# Reshaping a nanobody against a DUF1659 protein

A phenylalanine on a strand marks the binding site on our target, a DUF1659 domain-containing protein from Heliobacteriaceae. Nearby lie a loop and a helix rich in alanine and leucine.

Target sequence: MAVSKSPISASLRLIAQTGTNAKGEPLFQNRDFKGLKPSATDDNVYAAAEALSGLMSIPVSRIARVDTNQLIEA

Starting nanobody: QLQLVETGGGLVKPGGSLRLSCVVSGFTYDNYADAWVRQAPGKELEWVSSIFSNVGGAYYEDSVKGRFTISTDNAKNTLYLQMSSLKPEDTAVYYCARLRLVITLREDESAHWGQGTQVTVSS

Predicted starting complex, target first:
């Protein structure tokens, strides 16, 4: 009996600085962008994240991808 | 060398609709983004929407989300922006762009821009 993953979806996650609080400390939030092709390579996803952050004028601290998979029995 | 030509701008009343077209000629990269960017009178360029060819996904500035739809027709090498529920604040010159996406290059070094089309939303 073998179990494998079957891709369902992929999302780009940007951890963005959105401002500063009254003490001057940076504020962060996650921004998730759905609709990545699950087959997209990490290199291409990273390049897309850099381009999107530049277009949105958002200072991005970290770039991540979130993949959702179905587990199926072969 | 890429060339981008926008069409479809014009004068429209608030609540109206327009569809902008951007015909792209030249070669196609494996990883690129197409974008709409606008500039209102006296304002800086504002990103409106992008669509990513290789990695997938279409994304929108918050103020246009739900009203604007970006799409492509690969057979015609054409990028579209369907605009609905237009507001006076949407008045701007709209530019299309294609950005080559590589890790080692900045997007503005590989960006190709159209000349813009005027959209005016007024009573």

Each candidate mutates the working design, meaning the best binder so far. Residues are numbered sequentially along each chain, without an antibody scheme. All structures and binding effects here are computed, and none has been tested experimentally.

1. S53→P changes a serine in the binder's CDR2 loop whose backbone hydrogen-bonds to target K37. Note on this mutation: predicted binding goes up sharply, and it enters the working design. Proline makes the same bond, so contacts don't explain the gain. Its ring may hold the loop in a shape suited to binding.

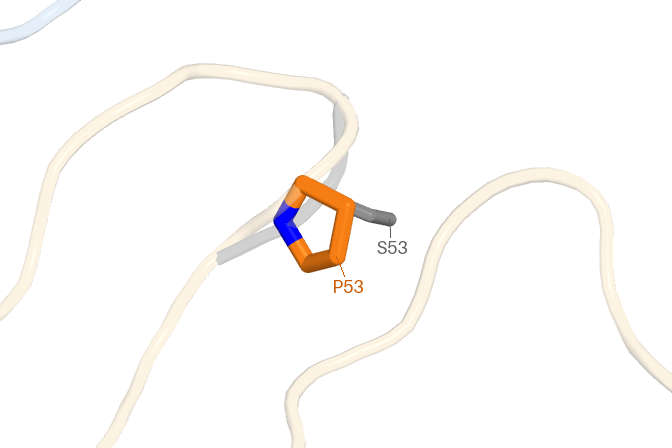
S53→P, with no target residue near enough to draw; close-ups show the old side chain in gray, the new in orange and target residues in blue. Each close-up shows one of several predicted models, with close polar atoms joined by dashes; the text goes by what most predictions agree on, which may be fewer bonds.

2. G57→L replaces a CDR2 glycine that shares a backbone hydrogen bond with target G35. Once it is made, the modeled interaction is about as strong as before, so glycine stays. Leucine reaches target L12, F33 and L36, but the G35 bond disappears, as does one from binder Y59 to target K34. The added hydrophobic contact may simply offset the losses.

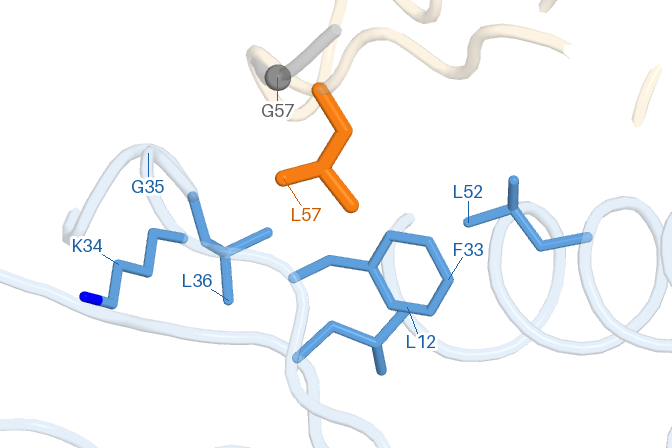
G57→L with target L12, F33, K34, G35, L36 and L52.

3. P53→E swaps out the new proline, whose backbone bonds to target K37. It would seem that this leaves predicted affinity lower, and proline is kept. Glutamate preserves the bond, though binder W47 loses touch with target L52. The result fits the idea that stiffness helps here.

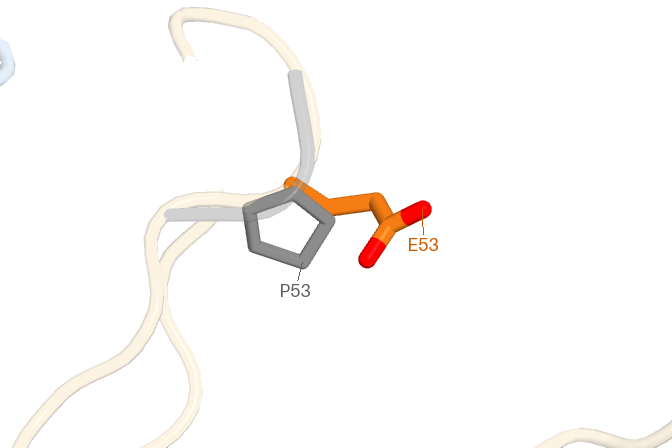
P53→E, with no target residue close enough to show.

4. Y59→I alters a CDR2 tyrosine that rests against target F33 and L52 and hydrogen-bonds to the K34 backbone. Note on Y59→I: predicted binding drops steeply, so tyrosine remains. Isoleucine keeps both hydrophobic contacts but has no hydroxyl to make the bond. That loss, along with the broad aromatic face, is the likely cost.

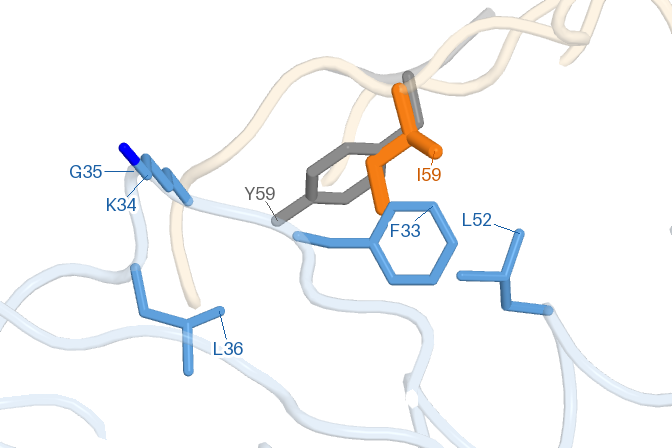
Y59→I with target F33, K34, G35, L36 and L52.

5. A58→T + E107→P changes one residue in CDR2 and one in CDR3, neither in steady contact with the target. Once both are made, the predicted interaction is strengthened, and the pair carries forward. T58 still has no stable partner, while P107 grazes target E50 and A51. Removing a negative charge near E50 might help, but neither mutation can be credited alone.

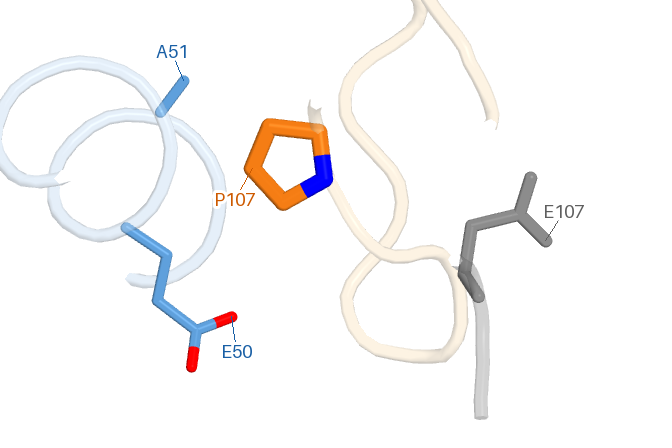
E107→P beside target E50 and A51, with the old binder laid onto the new pose.

6. L99→G removes a CDR3 side chain that leans on target L55. It would seem that this leaves expected affinity far lower, so leucine is retained. Glycine makes no lasting contact, probably leaving a gap in the hydrophobic interface and loosening the loop.

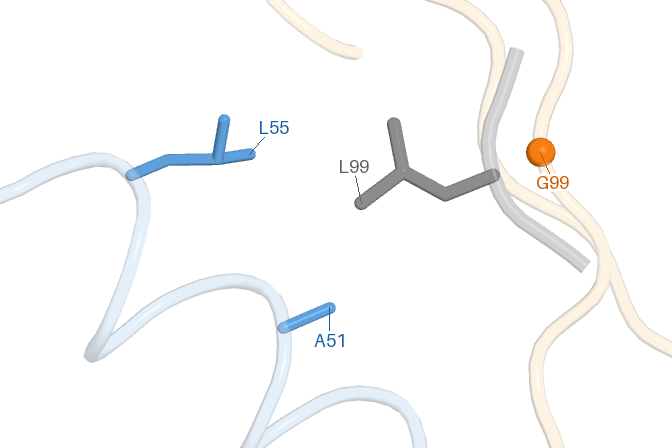
L99→G with target A51 and L55.

7. N54→S shortens a CDR2 residue that hydrogen-bonds to target N44. Note on this swap: computed binding goes down, and asparagine stays. Serine only brushes target K37, A40 and N44, and is apparently too short to keep the bond.

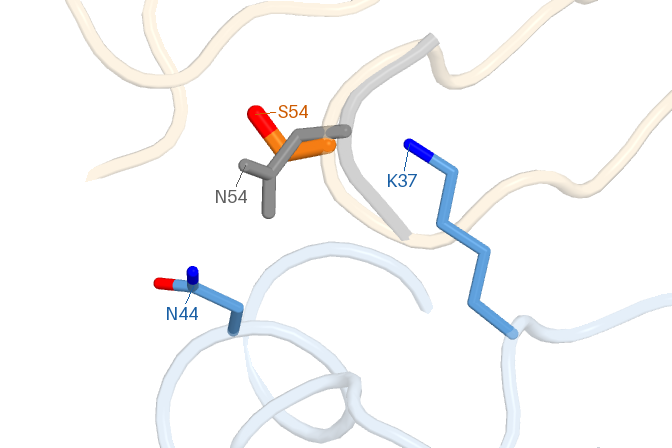
N54→S with target K37 and N44.

8. G56→D adds an acidic side chain where CDR2 skims target G35, L36 and K37. Once it is in place, the modeled interaction is undermined, and the candidate is dropped. Aspartate meets K37, but binder P53 and G57 lose their backbone bonds to the target loop. Despite the attractive charge pairing, this stretch may need glycine's conformational freedom.

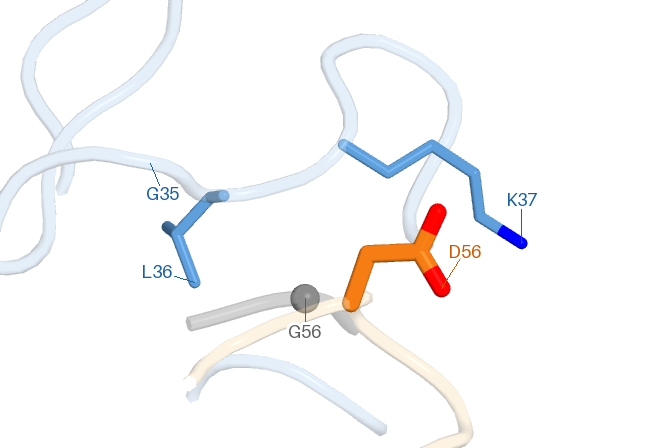
G56→D with target G35, L36 and K37.

9. Y59→I returns, now alongside binder T58 and P107, again replacing the tyrosine that engages target F33, K34 and L52. It would seem that predicted affinity ends up much lower here too, so the working design stands. The K34 bond vanishes again, and binder F52 slips off target L52. Tyrosine may help seat its neighbors as well.

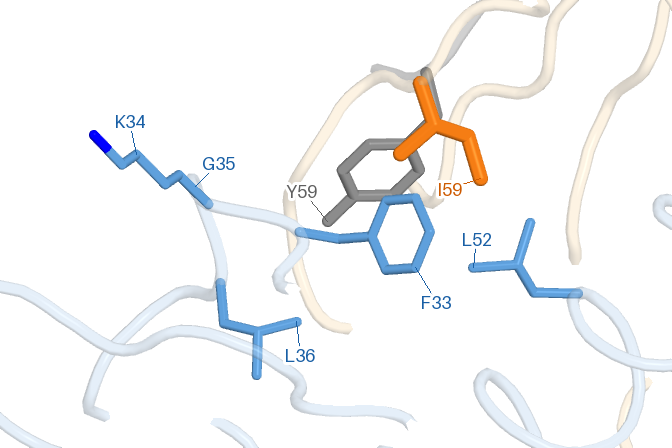
Y59→I in this background, with target F33, K34, G35, L36 and L52.

10. V55→M + I103→R changes a CDR2 valine nestled among target L36, A40, N44 and V45, and a CDR3 isoleucine against target D43. Note on the pair: predicted binding falls heavily, and neither is kept. Methionine retains valine's backbone bond to target K37 but trades A40 for A48, while arginine lies against target Y46 instead of D43. Binder P53 also loses its bond. Crowding by methionine is plausible, though either mutation could be responsible.

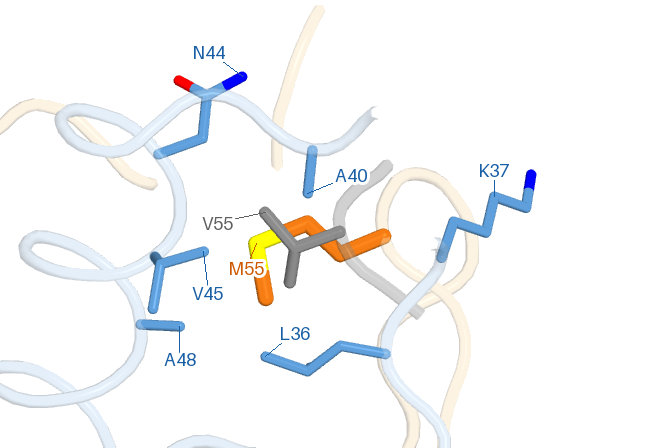
V55→M with target L36, K37, A40, N44, V45 and A48.

11. P107→I replaces the CDR3 proline that lightly touches target E50 and A51. Once it is made, the predicted strength of the interaction is roughly preserved, and proline stays. Isoleucine settles against target A51 and G54 without clear benefit, suggesting that this position doesn't specifically need a proline.

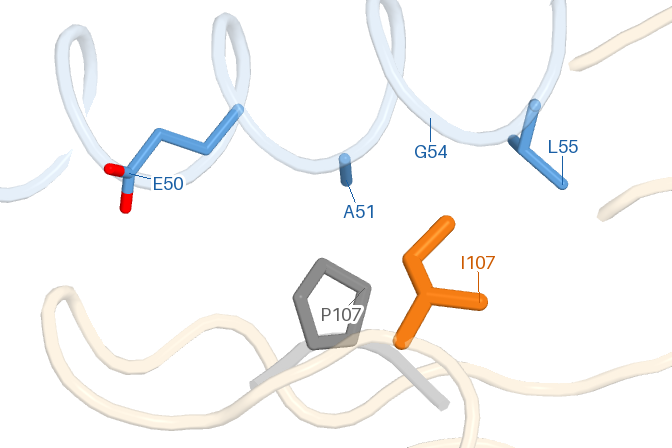
P107→I with target E50, A51, G54 and L55.

12. F52→G strips CDR2 of a ring lying on target A48 and L52. It would seem that this leaves computed affinity far lower, and the mutation is set aside. The complex can no longer be modeled with confidence, so new contacts can't be described. The ring probably anchors the binder on the nonpolar face of the helix.

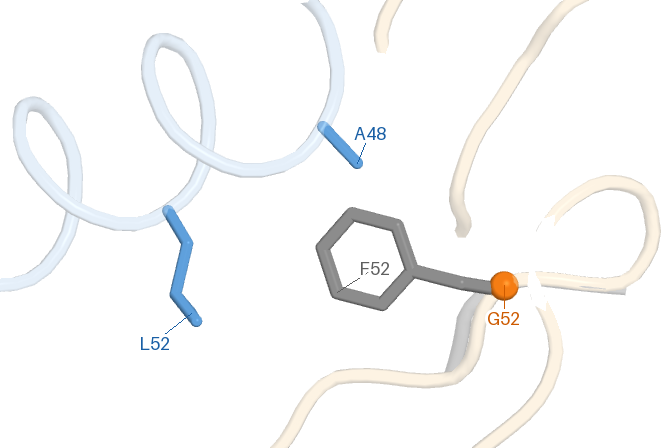
F52→G with target A48 and L52.

13. G57→R revisits the glycine whose backbone pairs with target G35. Note on G57→R: predicted binding plunges, so glycine remains. The binder's placement becomes too uncertain to interpret. Since leucine is tolerated here, the trouble may be arginine's charge and length beside a hydrophobic patch.

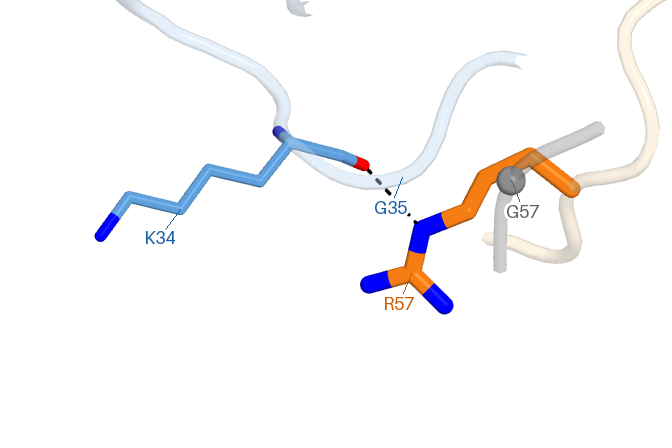
G57→R with target K34 and G35.

14. G56→Q + V102→F changes the glycine skirting target G35 to K37 and a CDR3 valine just within reach of target A47. Once both are made, the modeled interaction is badly undermined, and both are discarded. Glutamine contacts target K37, and phenylalanine covers target D43, N44 and A47. The same two backbone bonds break as with G56→D, which casts suspicion on glutamine without clearing phenylalanine.

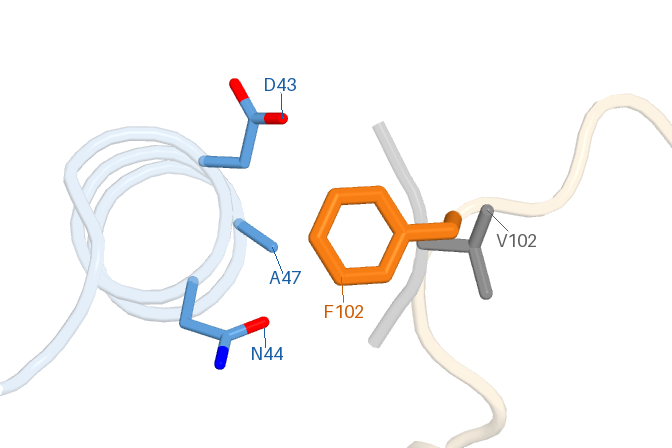
V102→F with target D43, N44 and A47.

15. V102→M changes only the valine at the fringe of target A47. It would seem that this leaves predicted affinity about where it was, so valine is kept. Methionine makes the same faint contact, suggesting that its extra length adds little at this edge of the interface.

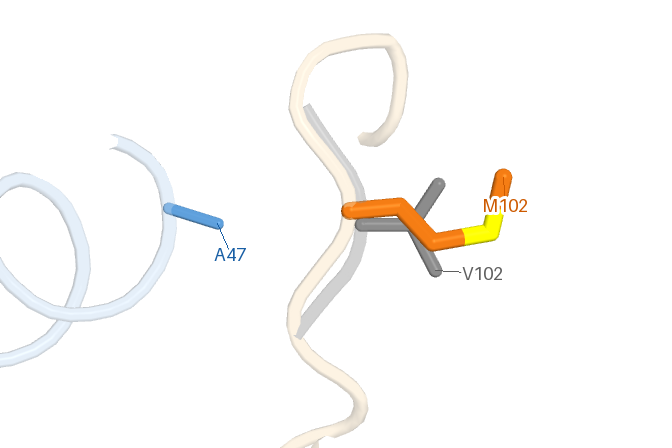
V102→M with target A47.

16. F52→Y adds a hydroxyl to the CDR2 ring over target A48 and L52. Note on F52→Y: predicted binding goes up, and tyrosine joins the working design. It touches the same two residues and shows no new hydrogen bond to the target, so its contacts leave the gain unexplained.

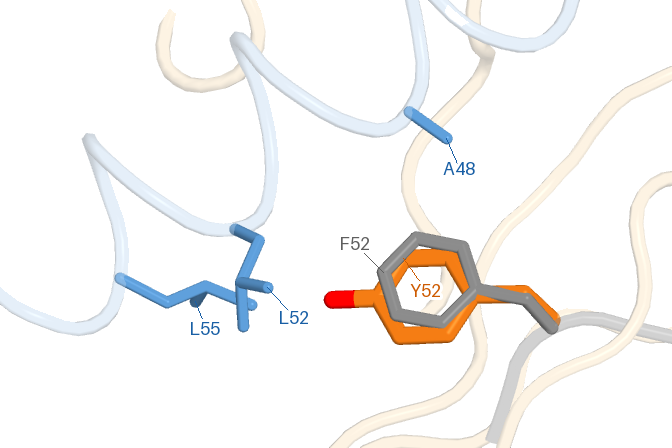
F52→Y with target A48, L52 and L55.

The best design overall carries F52→Y + S53→P + A58→T + E107→P. It is predicted to bind far better than the start, with a confidently modeled interface.

Final sequence: QLQLVETGGGLVKPGGSLRLSCVVSGFTYDNYADAWVRQAPGKELEWVSSIYPNVGGTYYEDSVKGRFTISTDNAKNTLYLQMSSLKPEDTAVYYCARLRLVITLRPDESAHWGQGTQVTVSS

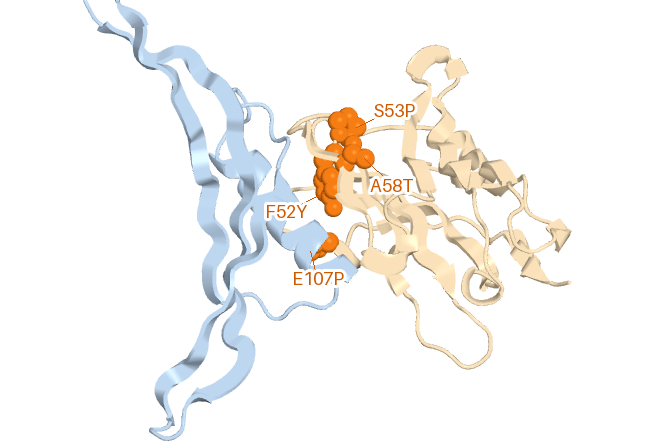
The final complex, with the target in pale blue, the binder in pale orange and side chains that differ from the start as orange spheres.

What does this target want from a binder? Along its strand and loop, the predictions favor a CDR2 shaped to make backbone hydrogen bonds, from binder P53 and V55 to target K37 and from binder G57 to target G35. Proline is preferred at binder position 53 and glycine at 56. Asparagine at 54 supplies a bond to target N44, while tyrosine at 59 both covers target F33 and bonds to the K34 backbone.

Along the helix, the predictions favor hydrophobic cover: an aromatic ring at binder position 52, preferably tyrosine, over target A48 and L52, and leucine at 99 against target L55. The binder's framework W47 and CDR3 L101 extend that surface, though neither is varied here. Binder positions 102 and 107 tolerate some change.

The models argue against cutting binder residues 52 or 99 down to glycine, placing arginine at 57, or combining methionine at 55 with arginine at 103. Extra side-chain contact brings no predicted gain in these candidates when it costs backbone bonds to the target loop.